Nanobody variants against an HTH hxlR-type domain-containing protein

The target is an HTH hxlR-type domain-containing protein from Actinomycetes.

Target sequence: MISPLPRDLFDPACPSNATPFQIGDKWAGMVLVCLEEGPRRFSELRVPLHRVSAKVLAETLRALERDGMVTRTAYDEVPPRVDYALTPLGRTLFPAMDACRAWAAEHLTEVLDARDDYARRGA

Starting nanobody, the first template, with both chains numbered sequentially as shown: QVQLVESGGGLVQAGGSLRLSCTASGRTSSIDVMAWFRQAPGKERDRVSAIAWKSPVTWYHDSVKGRFTISRDNAKNTVYLQMNSLKPEDTAVYYCAAELFTGPDGGDEEIYWGQGTQVTVSS

Predicted starting complex, target first:
Amino acid sequence: MISPLPRDLFDPACPSNATPFQIGDKWAGMVLVCLEEGPRRFSELRVPLHRVSAKVLAETLRALERDGMVTRTAYDEVPPRVDYALTPLGRTLFPAMDACRAWAAEHLTEVLDARDDYARRGA
Amino acid sequence: QVQLVESGGGLVQAGGSLRLSCTASGRTSSIDVMAWFRQAPGKERDRVSAIAWKSPVTWYHDSVKGRFTISRDNAKNTVYLQMNSLKPEDTAVYYCAAELFTGPDGGDEEIYWGQGTQVTVSS
Repeated sequence: MISPLPRDLFDPACPSNATPFQIGDKWAGMVLVCLEEGPRRFSELRVPLHRVSAKVLAETLRALERDGMVTRTAYDEVPPRVDYALTPLGRTLFPAMDACRAWAAEHLTEVLDARDDYARRGA
Repeated sequence: QVQLVESGGGLVQAGGSLRLSCTASGRTSSIDVMAWFRQAPGKERDRVSAIAWKSPVTWYHDSVKGRFTISRDNAKNTVYLQMNSLKPEDTAVYYCAAELFTGPDGGDEEIYWGQGTQVTVSS
């Protein structure tokens, strides 16, 4: 017999509900990595981040800005220039992201093998 | 509104070099990223390299890093792909693409394609 789950396990006030992105959010983490060395324009982010749609990238940047991880600065130029940059708070995410990336680097082959096995069964 | 014309393809022996060119016309001031794609027979079109139109940010697929170099000449509205140390697996039709990001946050994407130029690498 499996024990009941605690009723308060998913309390709306839990800090995990305020987490700016879920563990494994590929695009948010990748955006933060692209901003590590300095400010970037939207189009510069799209150069390496080409597998995400422009719409999803824009949504990701808005969420990061909303949560205080990234700032958006509009410069008074012709044409206007908009830069995205990490905040000090956003930079504090890197240790957690590095741990996830280290795990992925260690176990990538196992993950890829499992995906191949799944595809063969579902094909 | 953007027209792209590729040139520079051809037949070359393995280990050789080719330089592809792509000249843009029309609304060229709106271009944000220029990219090269390639498509081998029976395969999907794959992104090879890209360059931001107004900054030095570049990207290369792992299969071409160290062998291919993307560059641009904004005065001529031209992007180049210098392909060195060519291998038979580089054989494909190479396409130039111009990417424009519009809308209030850059989230709307337009992409324009050239006609393609054949590159054949013999052993």

All structures and binding outcomes here come from a structure prediction model; no assay has measured any of them.

The first variant carries two mutations, D32→P in CDR1 and V57→A in CDR2. Its predicted binding is far weaker than the template's, so the template stays. In the template, D32 sits against the target's S43, and V57 lies against the target's E44 and V47. The model settles on no reliable placement for the variant, so its new contacts cannot be read. One likely factor is size: alanine offers V47 much less nonpolar surface than valine does. The two mutations arrive together, so neither can be blamed alone.

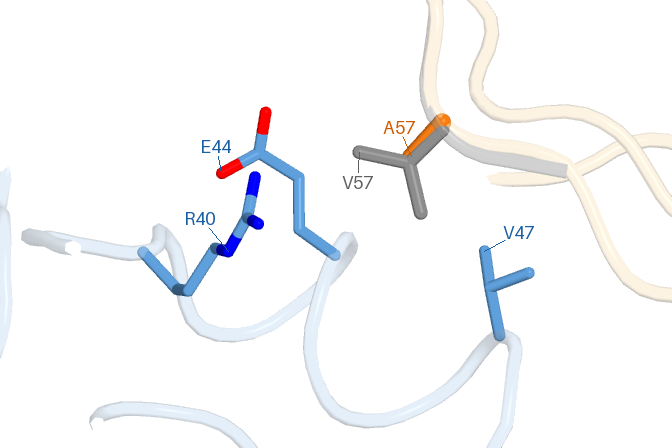
Close-up of V57→A, with the variant laid onto the earlier design's pose and the target's R40, E44 and V47 drawn; the old side chain is gray, the new one orange and the target's residues blue. Throughout, dashed lines are the polar contacts of just the one model drawn; the discussion ignores those that don't recur across predictions.

The next variant pairs D32→L in CDR1 with A52→S in CDR2. It ranks far lower than the template and is dropped. D32 touches the target's S43, while A52 only grazes E44 and V47. Again the binding pose is too uncertain to show what replaces these contacts. Leucine removes a negative charge and puts a greasy side chain beside a polar serine, which may be part of the problem; A52→S is the smaller change, but it is not tested separately.

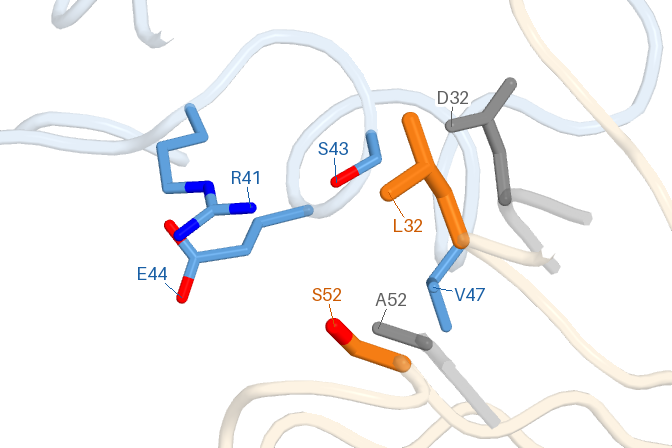
Close-up of D32→L and A52→S, with the target's R41, S43, E44 and V47 drawn.

Two mutations follow, T58→N in CDR2 and G106→F in CDR3. This variant is a better predicted binder and becomes the new template, so N58 and F106 are carried forward. Position 58 makes only slight contact with the target's V47 before and after. Position 106 changes more: glycine, with no side chain, merely brushes F42 and A54, whereas phenylalanine rests against F42 and V82. D32 loses its close contact with S43 along the way. The added aromatic, nonpolar surface at 106 probably helps, though the pairing with T58→N leaves the credit formally shared.

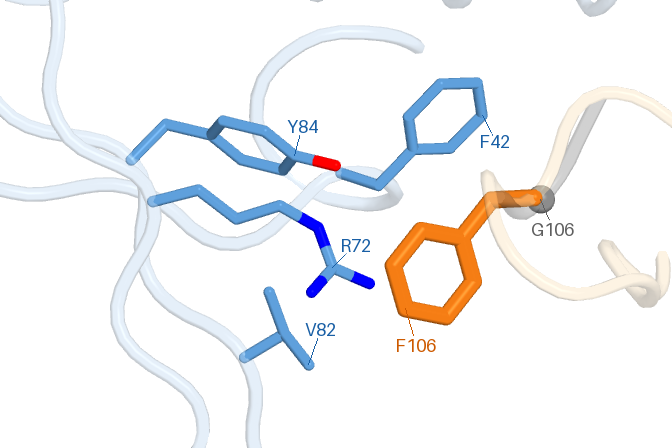
Close-up of G106→F, with the target's F42, R72, V82 and Y84 drawn.

Still in CDR3, the next variant combines D105→G with G107→D. It is expected to be a much weaker binder, and the template is kept. In the template, D105 forms a salt bridge with the target's R62 and lies against A58, while G107 shares a backbone-to-backbone hydrogen bond with K55. In the variant, G105 has only light contact with F42 and A58, and D107 touches K55 without that hydrogen bond. D32 regains its contact with S43, but this does not rescue the design. Losing the charge pair with R62 is a plausible cause, with the lost hydrogen bond perhaps adding to it.

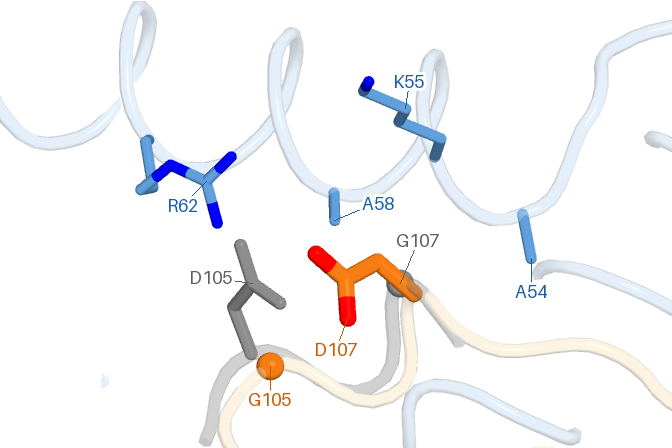
Close-up of D105→G and G107→D, with the target's A54, K55, A58 and R62 drawn.

A triple variant changes P104→D, F106→M and G107→W, all in CDR3. Predicted binding drops sharply, and the template remains. Before the change, the backbone of P104 hydrogen-bonds to the target's R72, F106 covers F42 and V82, and G107 makes its backbone hydrogen bond with K55. The variant has no trustworthy pose, so the fate of each contact is unknown. Swapping the smallest residue for the largest at 107 may cause crowding, but three simultaneous mutations cannot be separated.

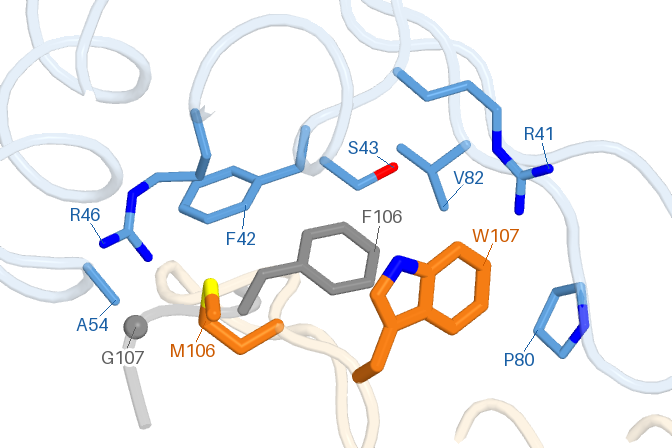
Close-up of F106→M and G107→W, with the target's R41, F42, S43, R46, A54, P80 and V82 drawn.

Here N58→T in CDR2 joins F106→G and G107→P in CDR3. The variant ranks far below the template, which is retained. T58 keeps the same faint touch on the target's V47. G106 no longer holds any steady contact, so the surface against F42 and V82 is gone, and P107 only skims A54 and K55 without the backbone hydrogen bond. The hydrogen bond from P104's backbone to R72 and D105's contact with A58 also disappear. The missing phenylalanine ring is a likely contributor, alongside the change at 107.

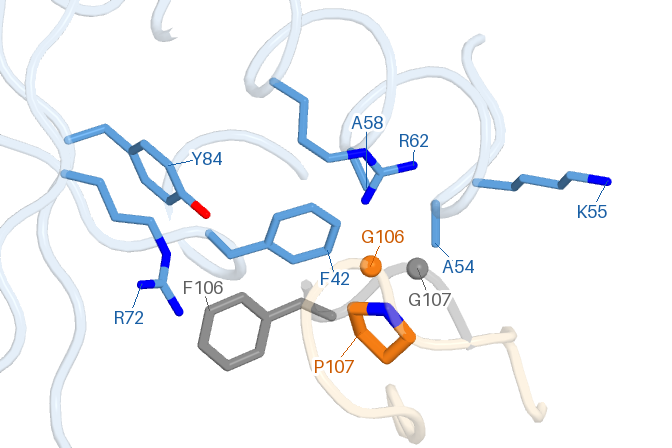
Close-up of F106→G and G107→P, with the target's F42, A54, K55, A58, R62, R72 and Y84 drawn.

The next pair is D32→N in CDR1 and F101→Y in CDR3. This is a much poorer predicted binder, and neither mutation is kept. Yet the contacts look largely intact: N32 still grazes the target's S43, and Y101 still lies against F42, S43, R46 and A54, even adding a hydrogen bond to R46. The one listed loss is the hydrogen bond from P104's backbone to R72. That seems too little to account for so large a drop, and the contacts leave it mostly unexplained.

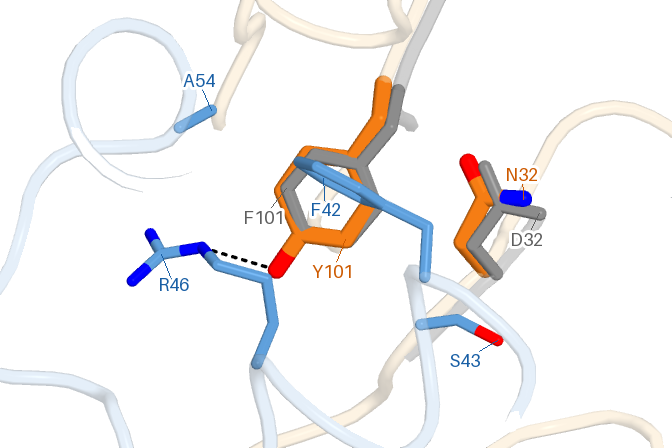
Close-up of D32→N and F101→Y, with the target's F42, S43, R46 and A54 drawn.

F101→I and F106→V, both in CDR3, make up the following variant. Its predicted binding is far weaker, and the template stands. F101 spreads over the target's F42, S43, R46 and A54, and F106 over F42 and V82. The model gives no dependable pose for the replacements. Both new side chains are nonpolar, so greasiness alone is apparently not enough; they are smaller and lack an aromatic ring, which may leave F42 less well covered.

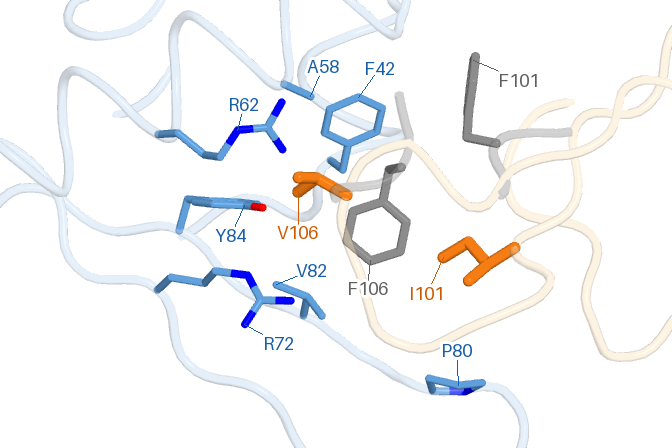
Close-up of F101→I and F106→V, with the target's F42, A58, R62, R72, P80, V82 and Y84 drawn.

Three mutations come next: V33→R in CDR1, W59→Y in CDR2 and F106→H in CDR3. The variant is ranked far lower and set aside. In the template, V33 touches the target's S43 and V47, W59 lies against V47, P48 and H50, and F106 meets F42 and V82. No firm pose emerges for the variant. All three changes make the side chain more polar, and V33→R also brings a positive charge to a spot facing V47, so a poorer match to nonpolar surface is a reasonable inference.

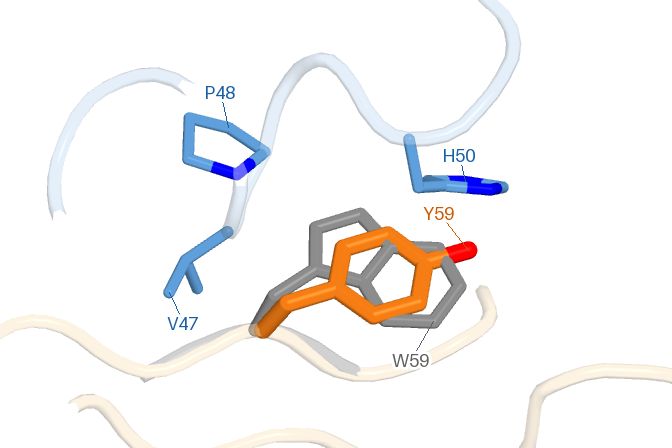
Close-up of W59→Y, with the variant laid onto the earlier design's pose and the target's V47, P48 and H50 drawn.

The next variant holds D32→N in CDR1, V57→Q in CDR2 and D105→R in CDR3. It is expected to bind far more weakly than the template, which carries on unchanged. D105 is the residue that pairs with the target's R62, and V57 is the one beside E44 and V47. The variant's own contacts cannot be read with confidence. Arginine at 105 would set positive charge near positive charge, a likely source of repulsion, though the other two mutations may also contribute.

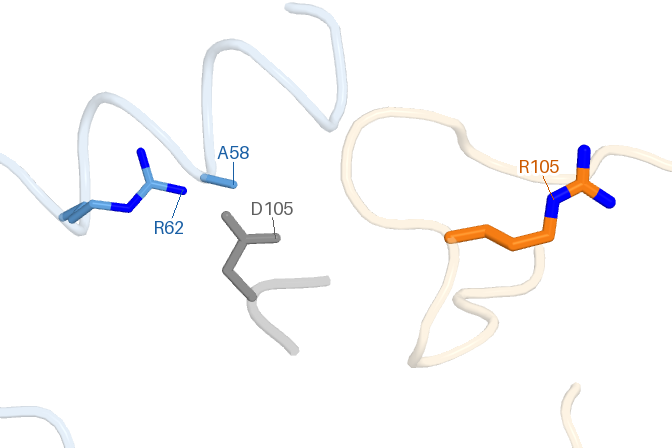
Close-up of D105→R, with the variant laid onto the earlier design's pose and the target's A58 and R62 drawn.

Leucine now enters at three places: D32→L in CDR1, A52→L in CDR2 and D105→L in CDR3. The result ranks far lower, and the template is unchanged. The old residues give a light touch on the target's S43 from D32, a light touch on E44 and V47 from A52, and the salt bridge to R62 plus contact with A58 from D105. What the leucines do instead is unclear, as the pose is unreliable. Leucine cannot form a salt bridge with R62, which probably matters here.

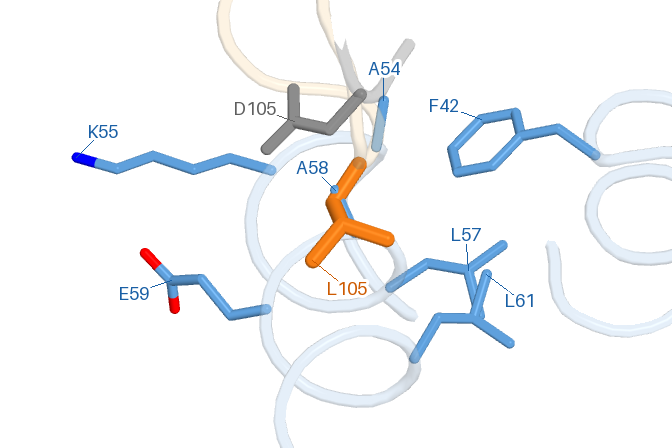
Close-up of D105→L, with the variant laid onto the earlier design's pose and the target's F42, A54, K55, L57, A58, E59 and L61 drawn.

D32→G in CDR1 is then combined with A50→M in CDR2. Predicted binding is much weaker, and the template is kept. G32 still skims the target's S43. M50 gains real contact with V47 and H50, where A50 only brushed V47, and the binder's E99 picks up a salt bridge with R46. In exchange, W59 loses V47 and P48, and R47 gives up its hydrogen bond to V47's backbone for one to H50. The bulkier methionine may be displacing better-placed neighbors.

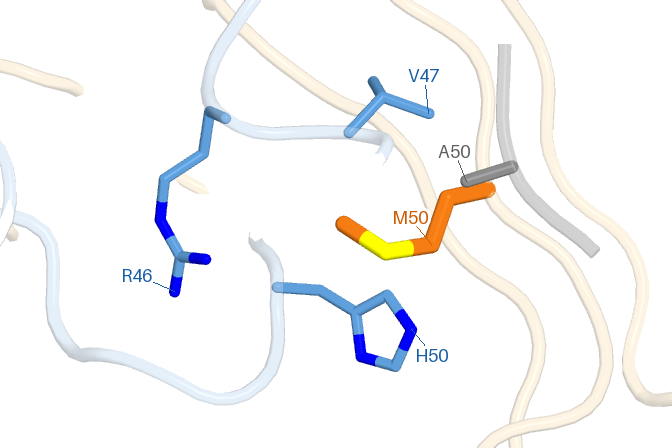
Close-up of A50→M, with the target's R46, V47 and H50 drawn.

The next three mutations are D32→T in CDR1, V57→M in CDR2 and E109→W in CDR3. This variant is a far poorer predicted binder, so the template persists. V57 touches the target's E44 and V47, while E109 forms a salt bridge with R46 and rests against A54. The variant's pose is too doubtful to show any replacement contacts. Tryptophan cannot keep the charge pair with R46, but whether that, the larger side chain at 57 or the change at 32 does the damage stays open.

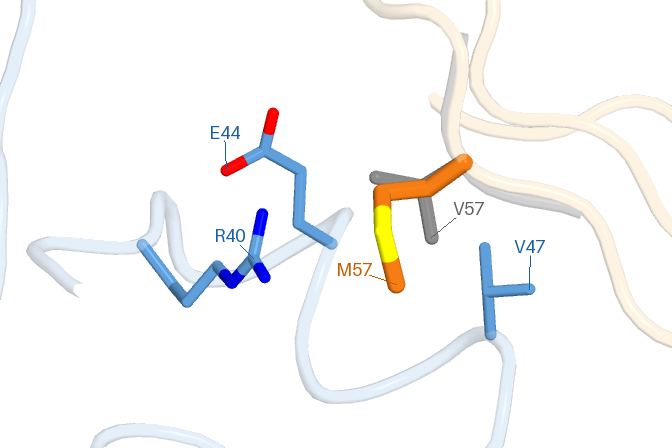
Close-up of V57→M, with the variant laid onto the earlier design's pose and the target's R40, E44 and V47 drawn.

Another triple variant has S55→G and N58→T in CDR2 with E109→Y in CDR3. Predicted binding is stronger, and all three mutations pass into the new template. This happens despite apparent losses: S55's hydrogen bond to the target's E44 shrinks to a faint touch from G55, and Y109 only grazes R46 and A54, without E109's salt bridge. T58 touches V47 as lightly as N58 did. Elsewhere, D32 settles against S43, A52 against E44 and K54 against R41. These gains may offset the losses, but no single mutation can claim the improvement.

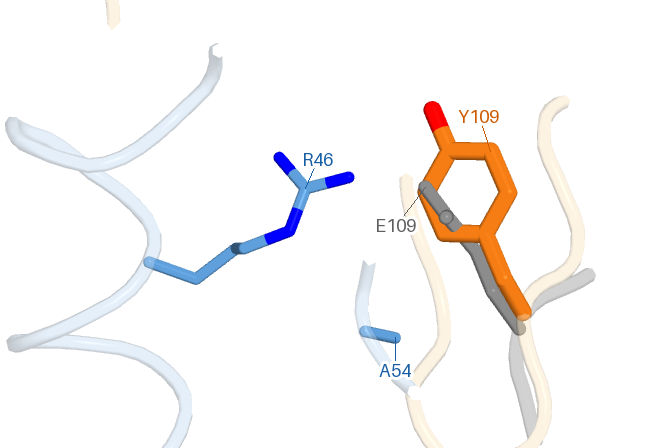
Close-up of E109→Y, with the target's R46 and A54 drawn.

D32→L in CDR1 and F106→N in CDR3 form the next variant. It ranks far lower than the template, and neither change is adopted. D32 sits against the target's S43 and F106 against F42 and V82; the variant offers no pose firm enough to compare. Asparagine is small and polar, so it probably suits the nonpolar surface of F42 and V82 poorly, while D32→L again removes a charge.

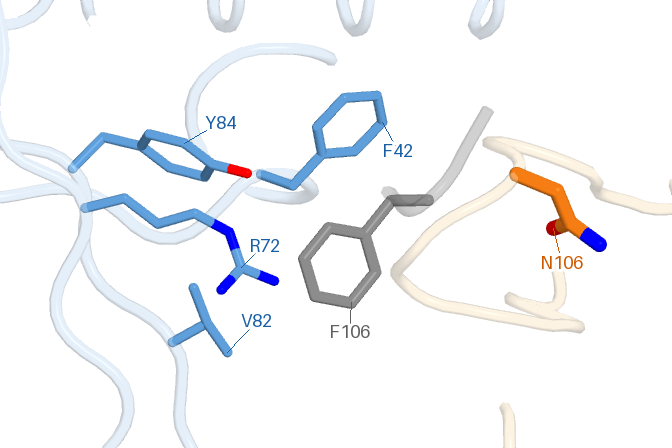
Close-up of F106→N, with the variant laid onto the earlier design's pose and the target's F42, R72, V82 and Y84 drawn.

The best design overall is therefore the template from the S55→G, N58→T and E109→Y variant. It differs from the starting nanobody by S55→G, G106→F and E109→Y, since position 58 has returned to threonine. It ranks far higher than the start, and its predicted interface is held with moderate confidence.

Final design: QVQLVESGGGLVQAGGSLRLSCTASGRTSSIDVMAWFRQAPGKERDRVSAIAWKGPVTWYHDSVKGRFTISRDNAKNTVYLQMNSLKPEDTAVYYCAAELFTGPDFGDYEIYWGQGTQVTVSS

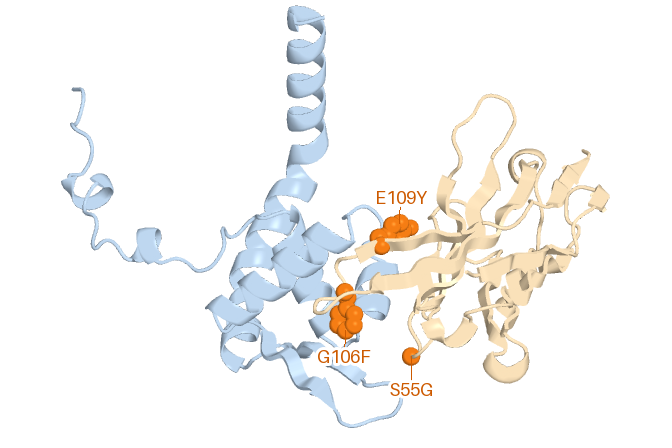
The whole final complex, with the target pale blue, the binder pale orange and the side chains that differ from the start shown as orange spheres.

For this target, the predictions favor a binder whose CDR3 does much of the work. Position 106 wants a large, nonpolar aromatic side chain against F42 and V82: phenylalanine appears in the improved designs, while glycine, methionine, valine, histidine and asparagine all appear in much weaker ones, always with other mutations. Phenylalanine also looks best at 101, although the tyrosine result is not explained by contacts. Position 105 favors a negative charge facing R62, and 107 favors glycine, whose backbone bonds to K55. At 109, the salt bridge to R46 seems dispensable, as tyrosine is accepted in a better design; in the final model E99 pairs with R46 instead.

On the CDR1 and CDR2 side, V33, V57 and W59 supply nonpolar contact around V47, and each replacement tried there accompanies a large loss. Aspartate at 32 is also worth keeping, since proline, leucine, asparagine, glycine and threonine all occur in failing combinations, but none is tested alone. Position 58 tolerates threonine or asparagine. The main things to avoid, as far as these predictions go, are positive or uncharged side chains facing R62, small or polar ones facing F42 and V82, and added bulk at 50 or 107.